The target was a PqqD family protein from Sphingomonadaceae. Its binding site centred on strands bearing Phe22, Met27, Met29, Tyr36, Phe37 and Asp38, flanked by helices and acidic loops.

Target sequence: MTAAISGSTVVARNPSILFNDFDDGLMMMDIDSGNYFDIDSVGGRIWALIDAPATLDVICESLVAEYDVDADVCRTETIGFIEELAEKGLVTLQES

Starting minibinder, 89 residues: DYIILTEEEAKKGKKERFEALKVILLEYFKPKSININIEMEEKEKGVLARGDFELIYKNGETEILILYLFVELEKPRKPGVFVYGRYER

In silico complex, binder last:
């Protein structure tokens, strides 16, 4: 059961995930399962922001600063994306 | 808001995606070389692509990995849109 994501939730990469850039996004592969996923360039930016574990607050602050986007919209969409990553086993979530 | 692709744009994106997968496979499996053969099929809502990756090792052994990708022609513009595939051995 995944806990609700808050601003203090820490998002970390699953270290077993391999990845590489392409023109319009990022390709990610879970070698153990054989599954692979691609995400667009904005999702790739979020992946870069969690190169080291980072809180949702930090991720959103960086995205708002970079993309000139409404903070509430950015937060909602980022939460949704992070939930998808966690569901697919690409990241882990740690509650505070 | 939506991202809308032509079939040609979707096909171009498939080649780029398979090249990214090649880099990942080279890094992990460390073969001597990889040959890729790509076939694409237009579907009602997108493009289905099959990539046959022939991994060739220094000892002469080979392995074929079959990778599939499907890209929809219309998808919402938002972060984190996934296109899924799974390789077969």

The binder met this site mainly through its first helix and a strand near its C-terminus. Each trial altered the working design, meaning the best variant up to that point. All structures and outcomes here were predicted by computation, and none was measured in the laboratory.

Trial 1 was L25W+G85W. Binder Leu25 had rested on target Met29, and binder Gly85 had shared a backbone hydrogen bond with target Tyr36. The pair underperformed the start in silico and was dropped. No reliable binding pose emerged, so crowding by one or both tryptophans was only a plausible explanation.

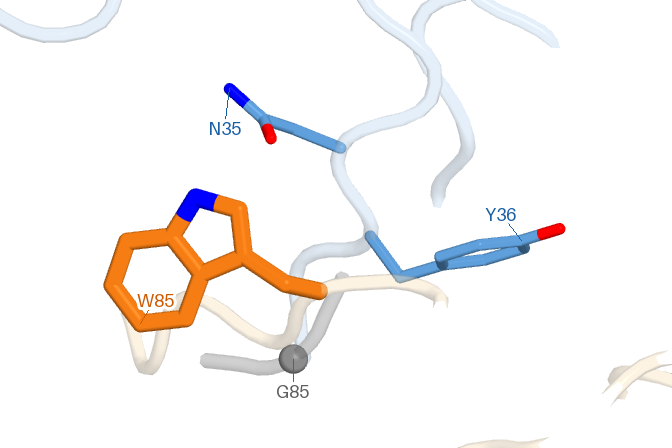
G85W is shown beside target Asn35 and Tyr36, with the old residue gray, the new side chain orange and target residues blue. Dashes in these pictures mark polar contacts in a single prediction; a bond that most other predictions lack is treated as absent in the text.

In trial 2, R17I replaced a helix arginine that lay against target Phe22 and Met27 and formed a salt bridge with Asp38. Predicted affinity was far lower, and the arginine stayed. The variant could not be placed with confidence, but a short, uncharged isoleucine cannot form that bridge, a likely cause of the loss.

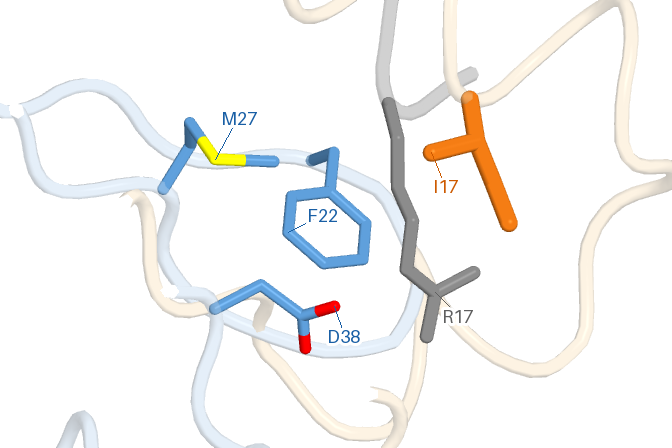
R17I is shown with target Phe22, Met27 and Asp38, the variant laid onto the earlier design's pose.

Trial 3, R17L+F82E, changed the same arginine along with binder Phe82, a strand residue touching target Phe37, Ile39 and Glu84. It was predicted to impair binding and was discarded. The pose was again uncertain. Losing the salt bridge or placing a carboxylate among nonpolar and acidic neighbours could each have contributed.

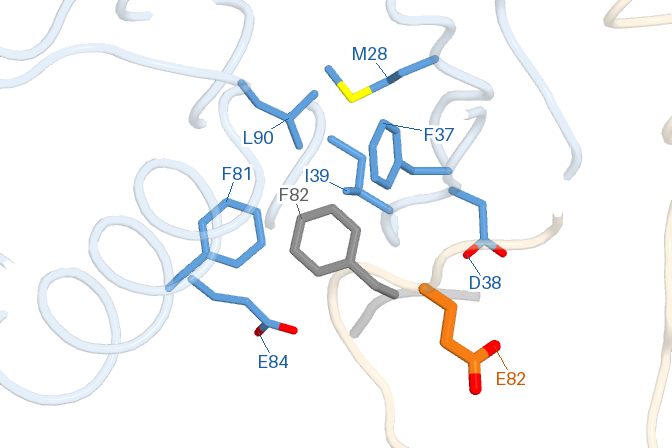
F82E is shown among target residues including Phe37, Ile39, Phe81 and Glu84.

Trial 4, E16R, reversed the charge of a helix residue that touched target Asp23 and sat near Asp24. Predicted affinity was essentially unchanged, so the glutamate remained. The arginine formed a salt bridge with target Asp23 and touched Phe22, but binder Arg17 and Val23 lost packing on target Asp38 and Asn20, respectively, perhaps cancelling the benefit.

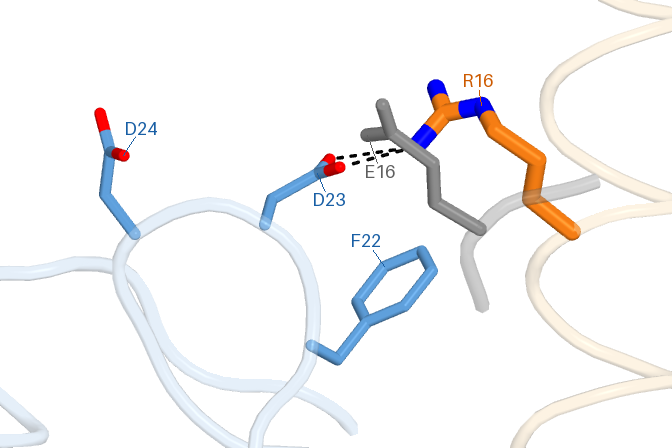
E16R is shown with target Phe22, Asp23 and Asp24.

Trial 5 made G80S in a binder loop, where glycine had only grazed target Asp40, Phe81 and Glu84. It outperformed the start in silico and became the working design. Ser80 hydrogen-bonded through its backbone to target Asp40, and the binder helix gained contacts with target Leu18, Asn20 and Met28. Serine is less flexible than glycine and may have steadied the loop for backbone pairing. The adjoining binder strand also sat differently, with Val81 now facing target Phe37 and Ile39.

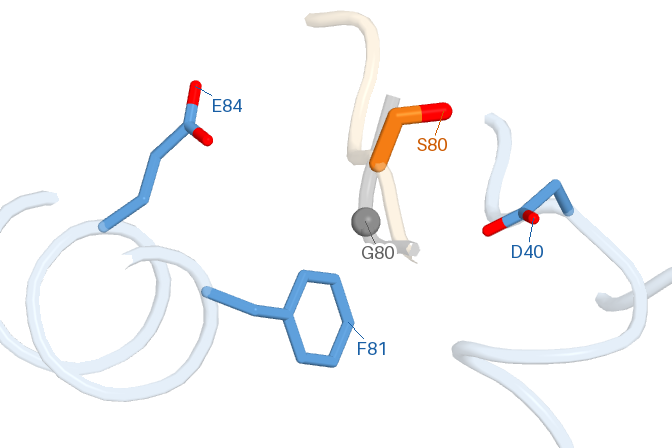
G80S is shown near target Asp40, Phe81 and Glu84.

Trial 6, A20S+L21M, altered the helix where binder Ala20 touched target Asn20 and Met27, and binder Leu21 touched target Met27 and Tyr36. The pair underperformed by a wide margin in silico and was set aside. The serine hydrogen-bonded to target Asn20 and the methionine reached Met29, but the helix lost packing elsewhere, including on target Leu18 and Met28. The new hydrogen bonds may not have repaid the cost of burying a hydroxyl, although the flexible methionine could also have been responsible.

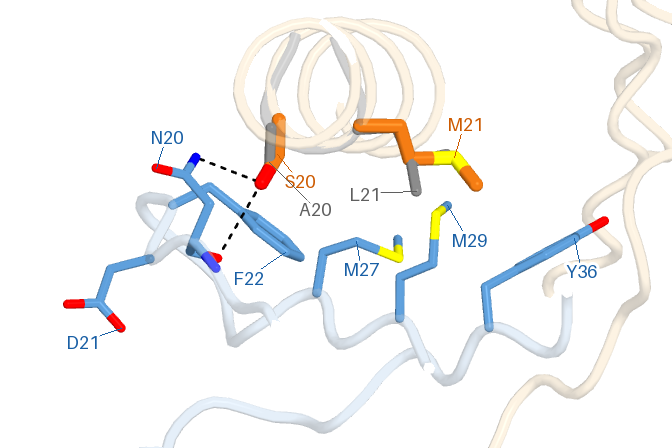
A20S+L21M is shown with target residues including Asn20, Met27, Met29 and Tyr36.

Trial 7 was V81I+Y87F. Binder Val81 sat among target Phe37, Ile39, Phe81, Glu84 and Leu85, while binder Tyr87, in the terminal loop, lay on target Met29 and Gly34. Predicted affinity was lower, and neither substitution was kept. Both residues retained their contacts and the isoleucine added target Lys88, yet a hydrogen bond to target Ser33 and some helix packing disappeared. Either the added bulk or the missing hydroxyl may have shifted the binder.

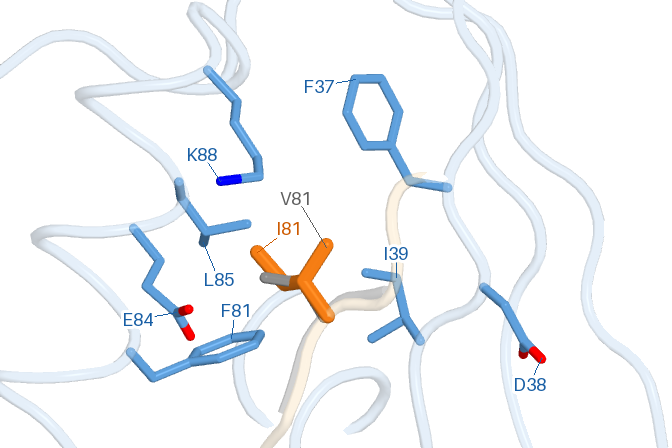
V81I is shown among target residues including Phe37, Ile39, Leu85 and Lys88.

Trial 8, E16D+I24L, changed two helix residues. Glu16 touched target Phe22 and Asp23, and Ile24 spanned target Leu18 to Asn20 and Met27 to Met29. The pair was predicted to impair binding and was dropped. The aspartate lost its packing while staying near the like charge of target Asp23, and the leucine no longer reached target Met29. Either conservative change could thus have loosened the fit.

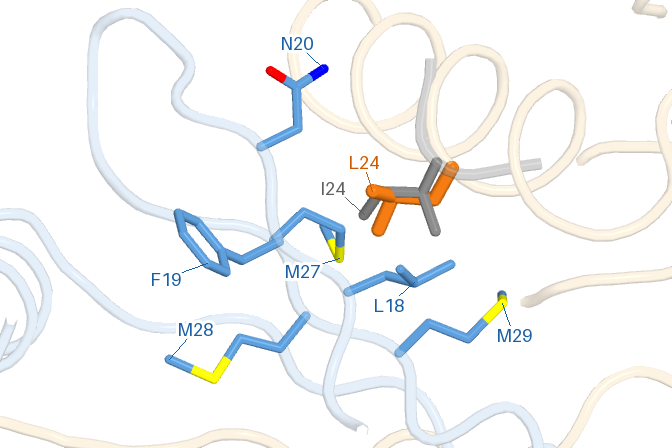
I24L is shown with target Leu18 to Asn20 and Met27 to Met29.

In trial 9, K78A shortened a loop lysine that leaned on target Glu77. The variant performed about equally in silico and was not adopted. Alanine only brushed target Asp40 and Glu77, suggesting that the lysine contact had contributed little.

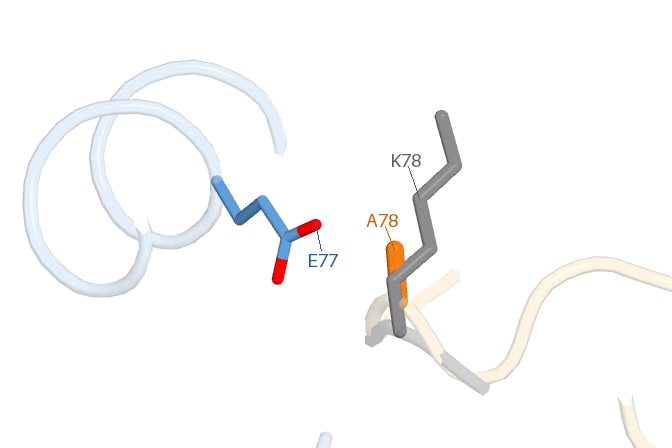
K78A is shown beside target Glu77.

Trial 10 was V83Q+R86P. Binder Val83, in the strand, touched target Phe37 and Lys88. Binder Arg86, in the following loop, lay on target Gly34 and hydrogen-bonded to Ser33 and Asn35. The pair was predicted to improve binding and joined G80S in the working design. Glutamine kept the valine's partners, proline kept only target Gly34, and binder Val81 gained target Lys88, while binder Gly85 lost its backbone bond to target Tyr36. These contacts did not readily explain the gain; proline may have stiffened the loop, or glutamine may have better suited a position beside a charged residue.

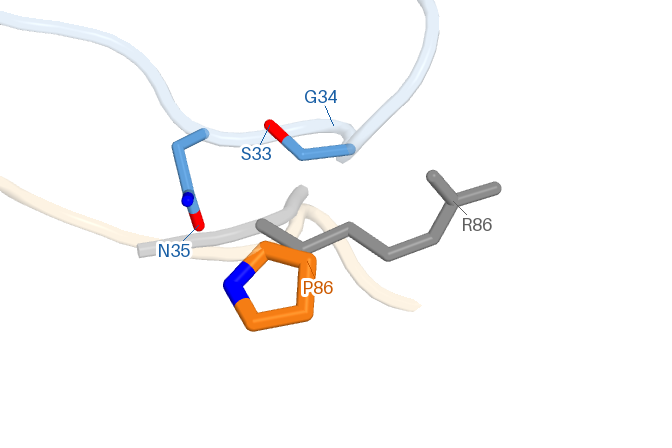
R86P is shown with target Ser33, Gly34 and Asn35.

Trial 11 introduced L67P in the binder's fourth strand, where leucine rested on target Tyr36. It underperformed in silico, and the leucine stayed. Proline still touched Tyr36, so the cause probably lay in the backbone: proline lacks an amide hydrogen and tends to distort strands.

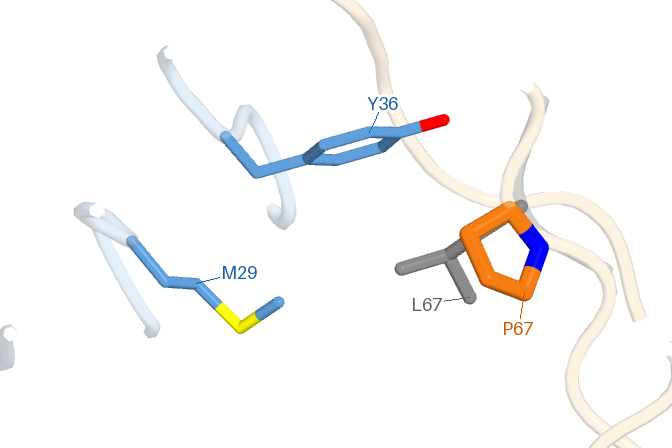
L67P is shown near target Met29 and Tyr36.

Trial 12 was K14A+F82T. Binder Lys14, in the helix, had no persistent target contact, and binder Phe82 by now engaged target Asp38 only backbone to backbone. Predicted affinity was higher, and both substitutions were carried forward. Threonine preserved that bond, Ala14 stayed clear of the target, and binder Ala20 gained contact with target Phe22. Alanine favors helices and threonine favors strands, so either might have helped by supporting the binder's own structure.

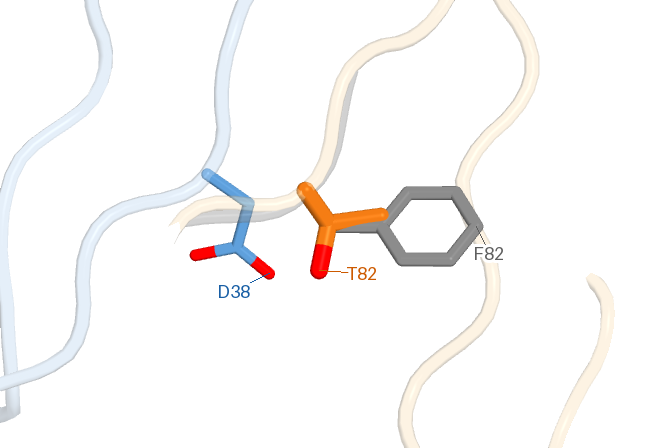
F82T is shown opposite target Asp38.

Trial 13, Y28I+S80T, changed a helix tyrosine lying on target Leu18 and Ile31, and the loop serine bonded to target Asp40. Predicted binding hardly moved, and the working design stood. Isoleucine kept both contacts and added target Met29, while threonine kept the backbone bonds, so each apparently filled its predecessor's role.

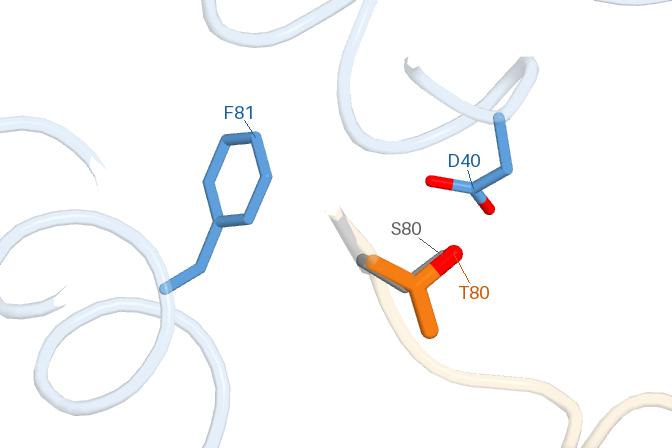
S80T is shown with target Asp40 and Phe81.

Trial 14, R17V, returned to the arginine that contacted target Phe22, Met27 and Asp38. It was predicted to impair binding and was rejected. Valine still touched Phe22 and Met27 but lost Asp38 entirely. Together with the isoleucine and leucine variants, this suggested that nonpolar contact could not replace the arginine's reach and charge.

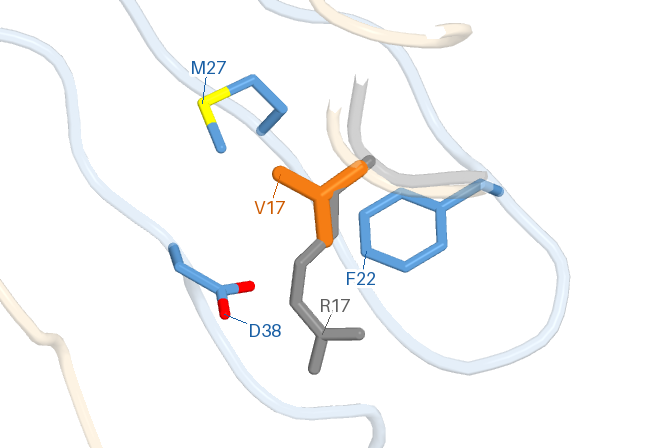
R17V is shown with target Phe22, Met27 and Asp38.

Trial 15 made V23L+E27D in the helix, where Val23 touched target Asn20 and Glu27 only skimmed target Leu18. The pair roughly matched the working design in silico and was not retained. Leucine kept the Asn20 contact and aspartate made no lasting one, consistent with tolerant positions at the rim.

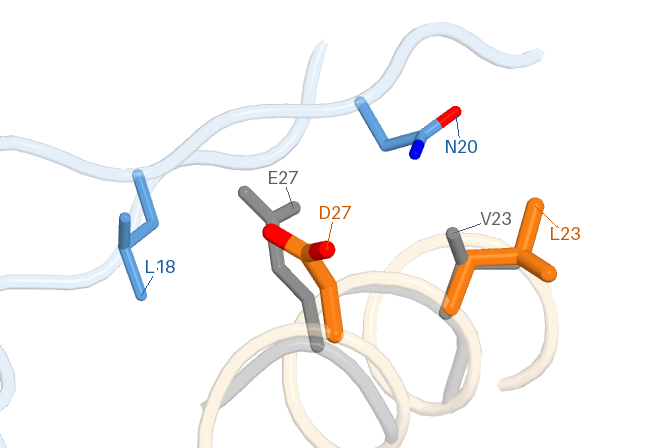
V23L+E27D is shown near target Leu18 and Asn20.

Trial 16 was A20H+L25E. Binder Ala20 nestled against target Asn20, Phe22 and Met27, and binder Leu25 against target Met29. Predicted affinity was much lower, and the pair was discarded. Histidine hydrogen-bonded to target Asn20 and Asp21, and glutamate left Met29 to bond with Tyr36, while binder Glu16 and Arg17 lost some packing. Bulk at position 20, a partly buried charge at 25, or both probably outweighed the new bonds.

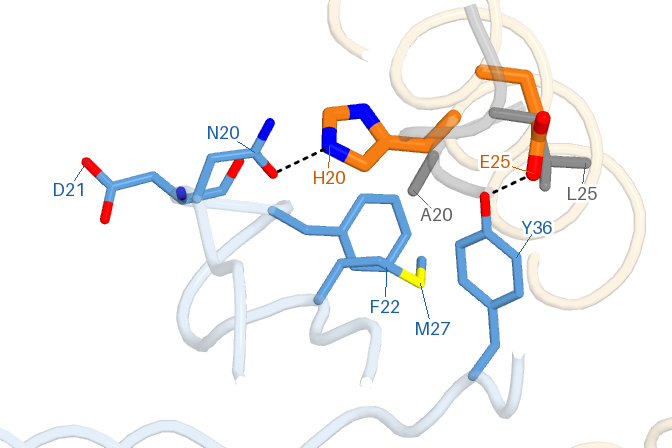
A20H+L25E is shown with target Asn20, Asp21, Phe22, Met27 and Tyr36, the old binder laid onto the new pose.

Trial 17, E16R+L67F, replaced the glutamate beside target Phe22, Asp23 and Asp24, and the leucine on target Tyr36. Predicted affinity stayed level, and neither substitution was adopted. Arginine formed a salt bridge with target Asp24 and phenylalanine added target Met29, while binder Ala20 lost target Phe22. As in trial 4, complementary charge brought no evident net gain, possibly because water screened this edge.

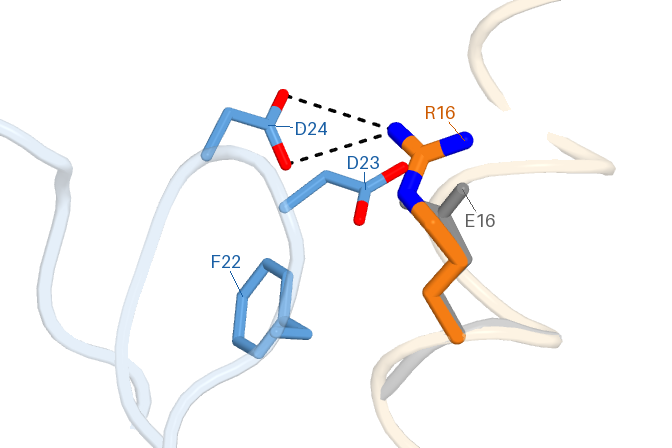
E16R is shown beside target Phe22, Asp23 and Asp24.

Trial 18 was K78H+Y84F. Binder Lys78 touched target Glu77, and binder Tyr84 both lay against target Tyr36 and paired with its backbone. The pair was about neutral in silico and was not kept. Those contacts all persisted and phenylalanine also touched target Asp38, suggesting that the binder tyrosine's hydroxyl was dispensable.

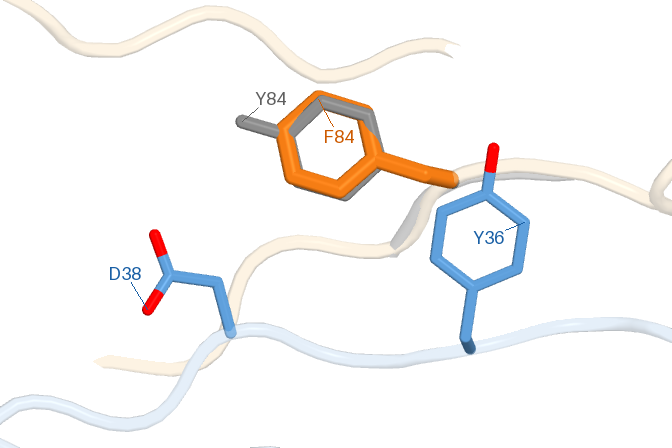
Y84F is shown with target Tyr36 and Asp38.

The best design overall came from trial 12. It carried K14A+G80S+F82T+V83Q+R86P and far outperformed the start in silico.

Final sequence: DYIILTEEEAKKGAKERFEALKVILLEYFKPKSININIEMEEKEKGVLARGDFELIYKNGETEILILYLFVELEKPRKPSVTQYGPYER

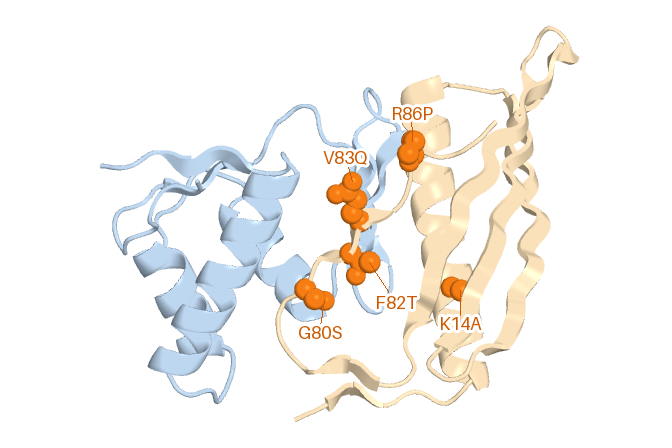
The final complex is shown with the target pale blue, the binder pale orange and side chains differing from the start as orange spheres.

For this target, the predictions favored a helix with a close-fitting nonpolar face. Binder Ala20, Leu21, Ile24 and Leu25 covered the patch around target Met27 and Met29, while the long, positive Arg17 reached target Asp38. They also favored backbone pairing from binder positions 80, 82, 84 and 87 to target Asp40, Asp38, Tyr36 and Gly34. That segment was suited by serine or threonine at 80, valine at 81 against target Phe37 and Ile39, and an aromatic ring at 84, with Thr82, Gln83 and Pro86 supported only as members of pairs.

The predictions argued against short aliphatic residues at binder position 17 and proline at 67. With less certainty, because the substitutions came in pairs, they disfavored polar or bulky residues at 20 and 25, tryptophan at 85, and reshaped side chains at 21, 24 and 81. Extra side-chain hydrogen bonds or salt bridges brought no predicted gain in variants that also gave up existing packing.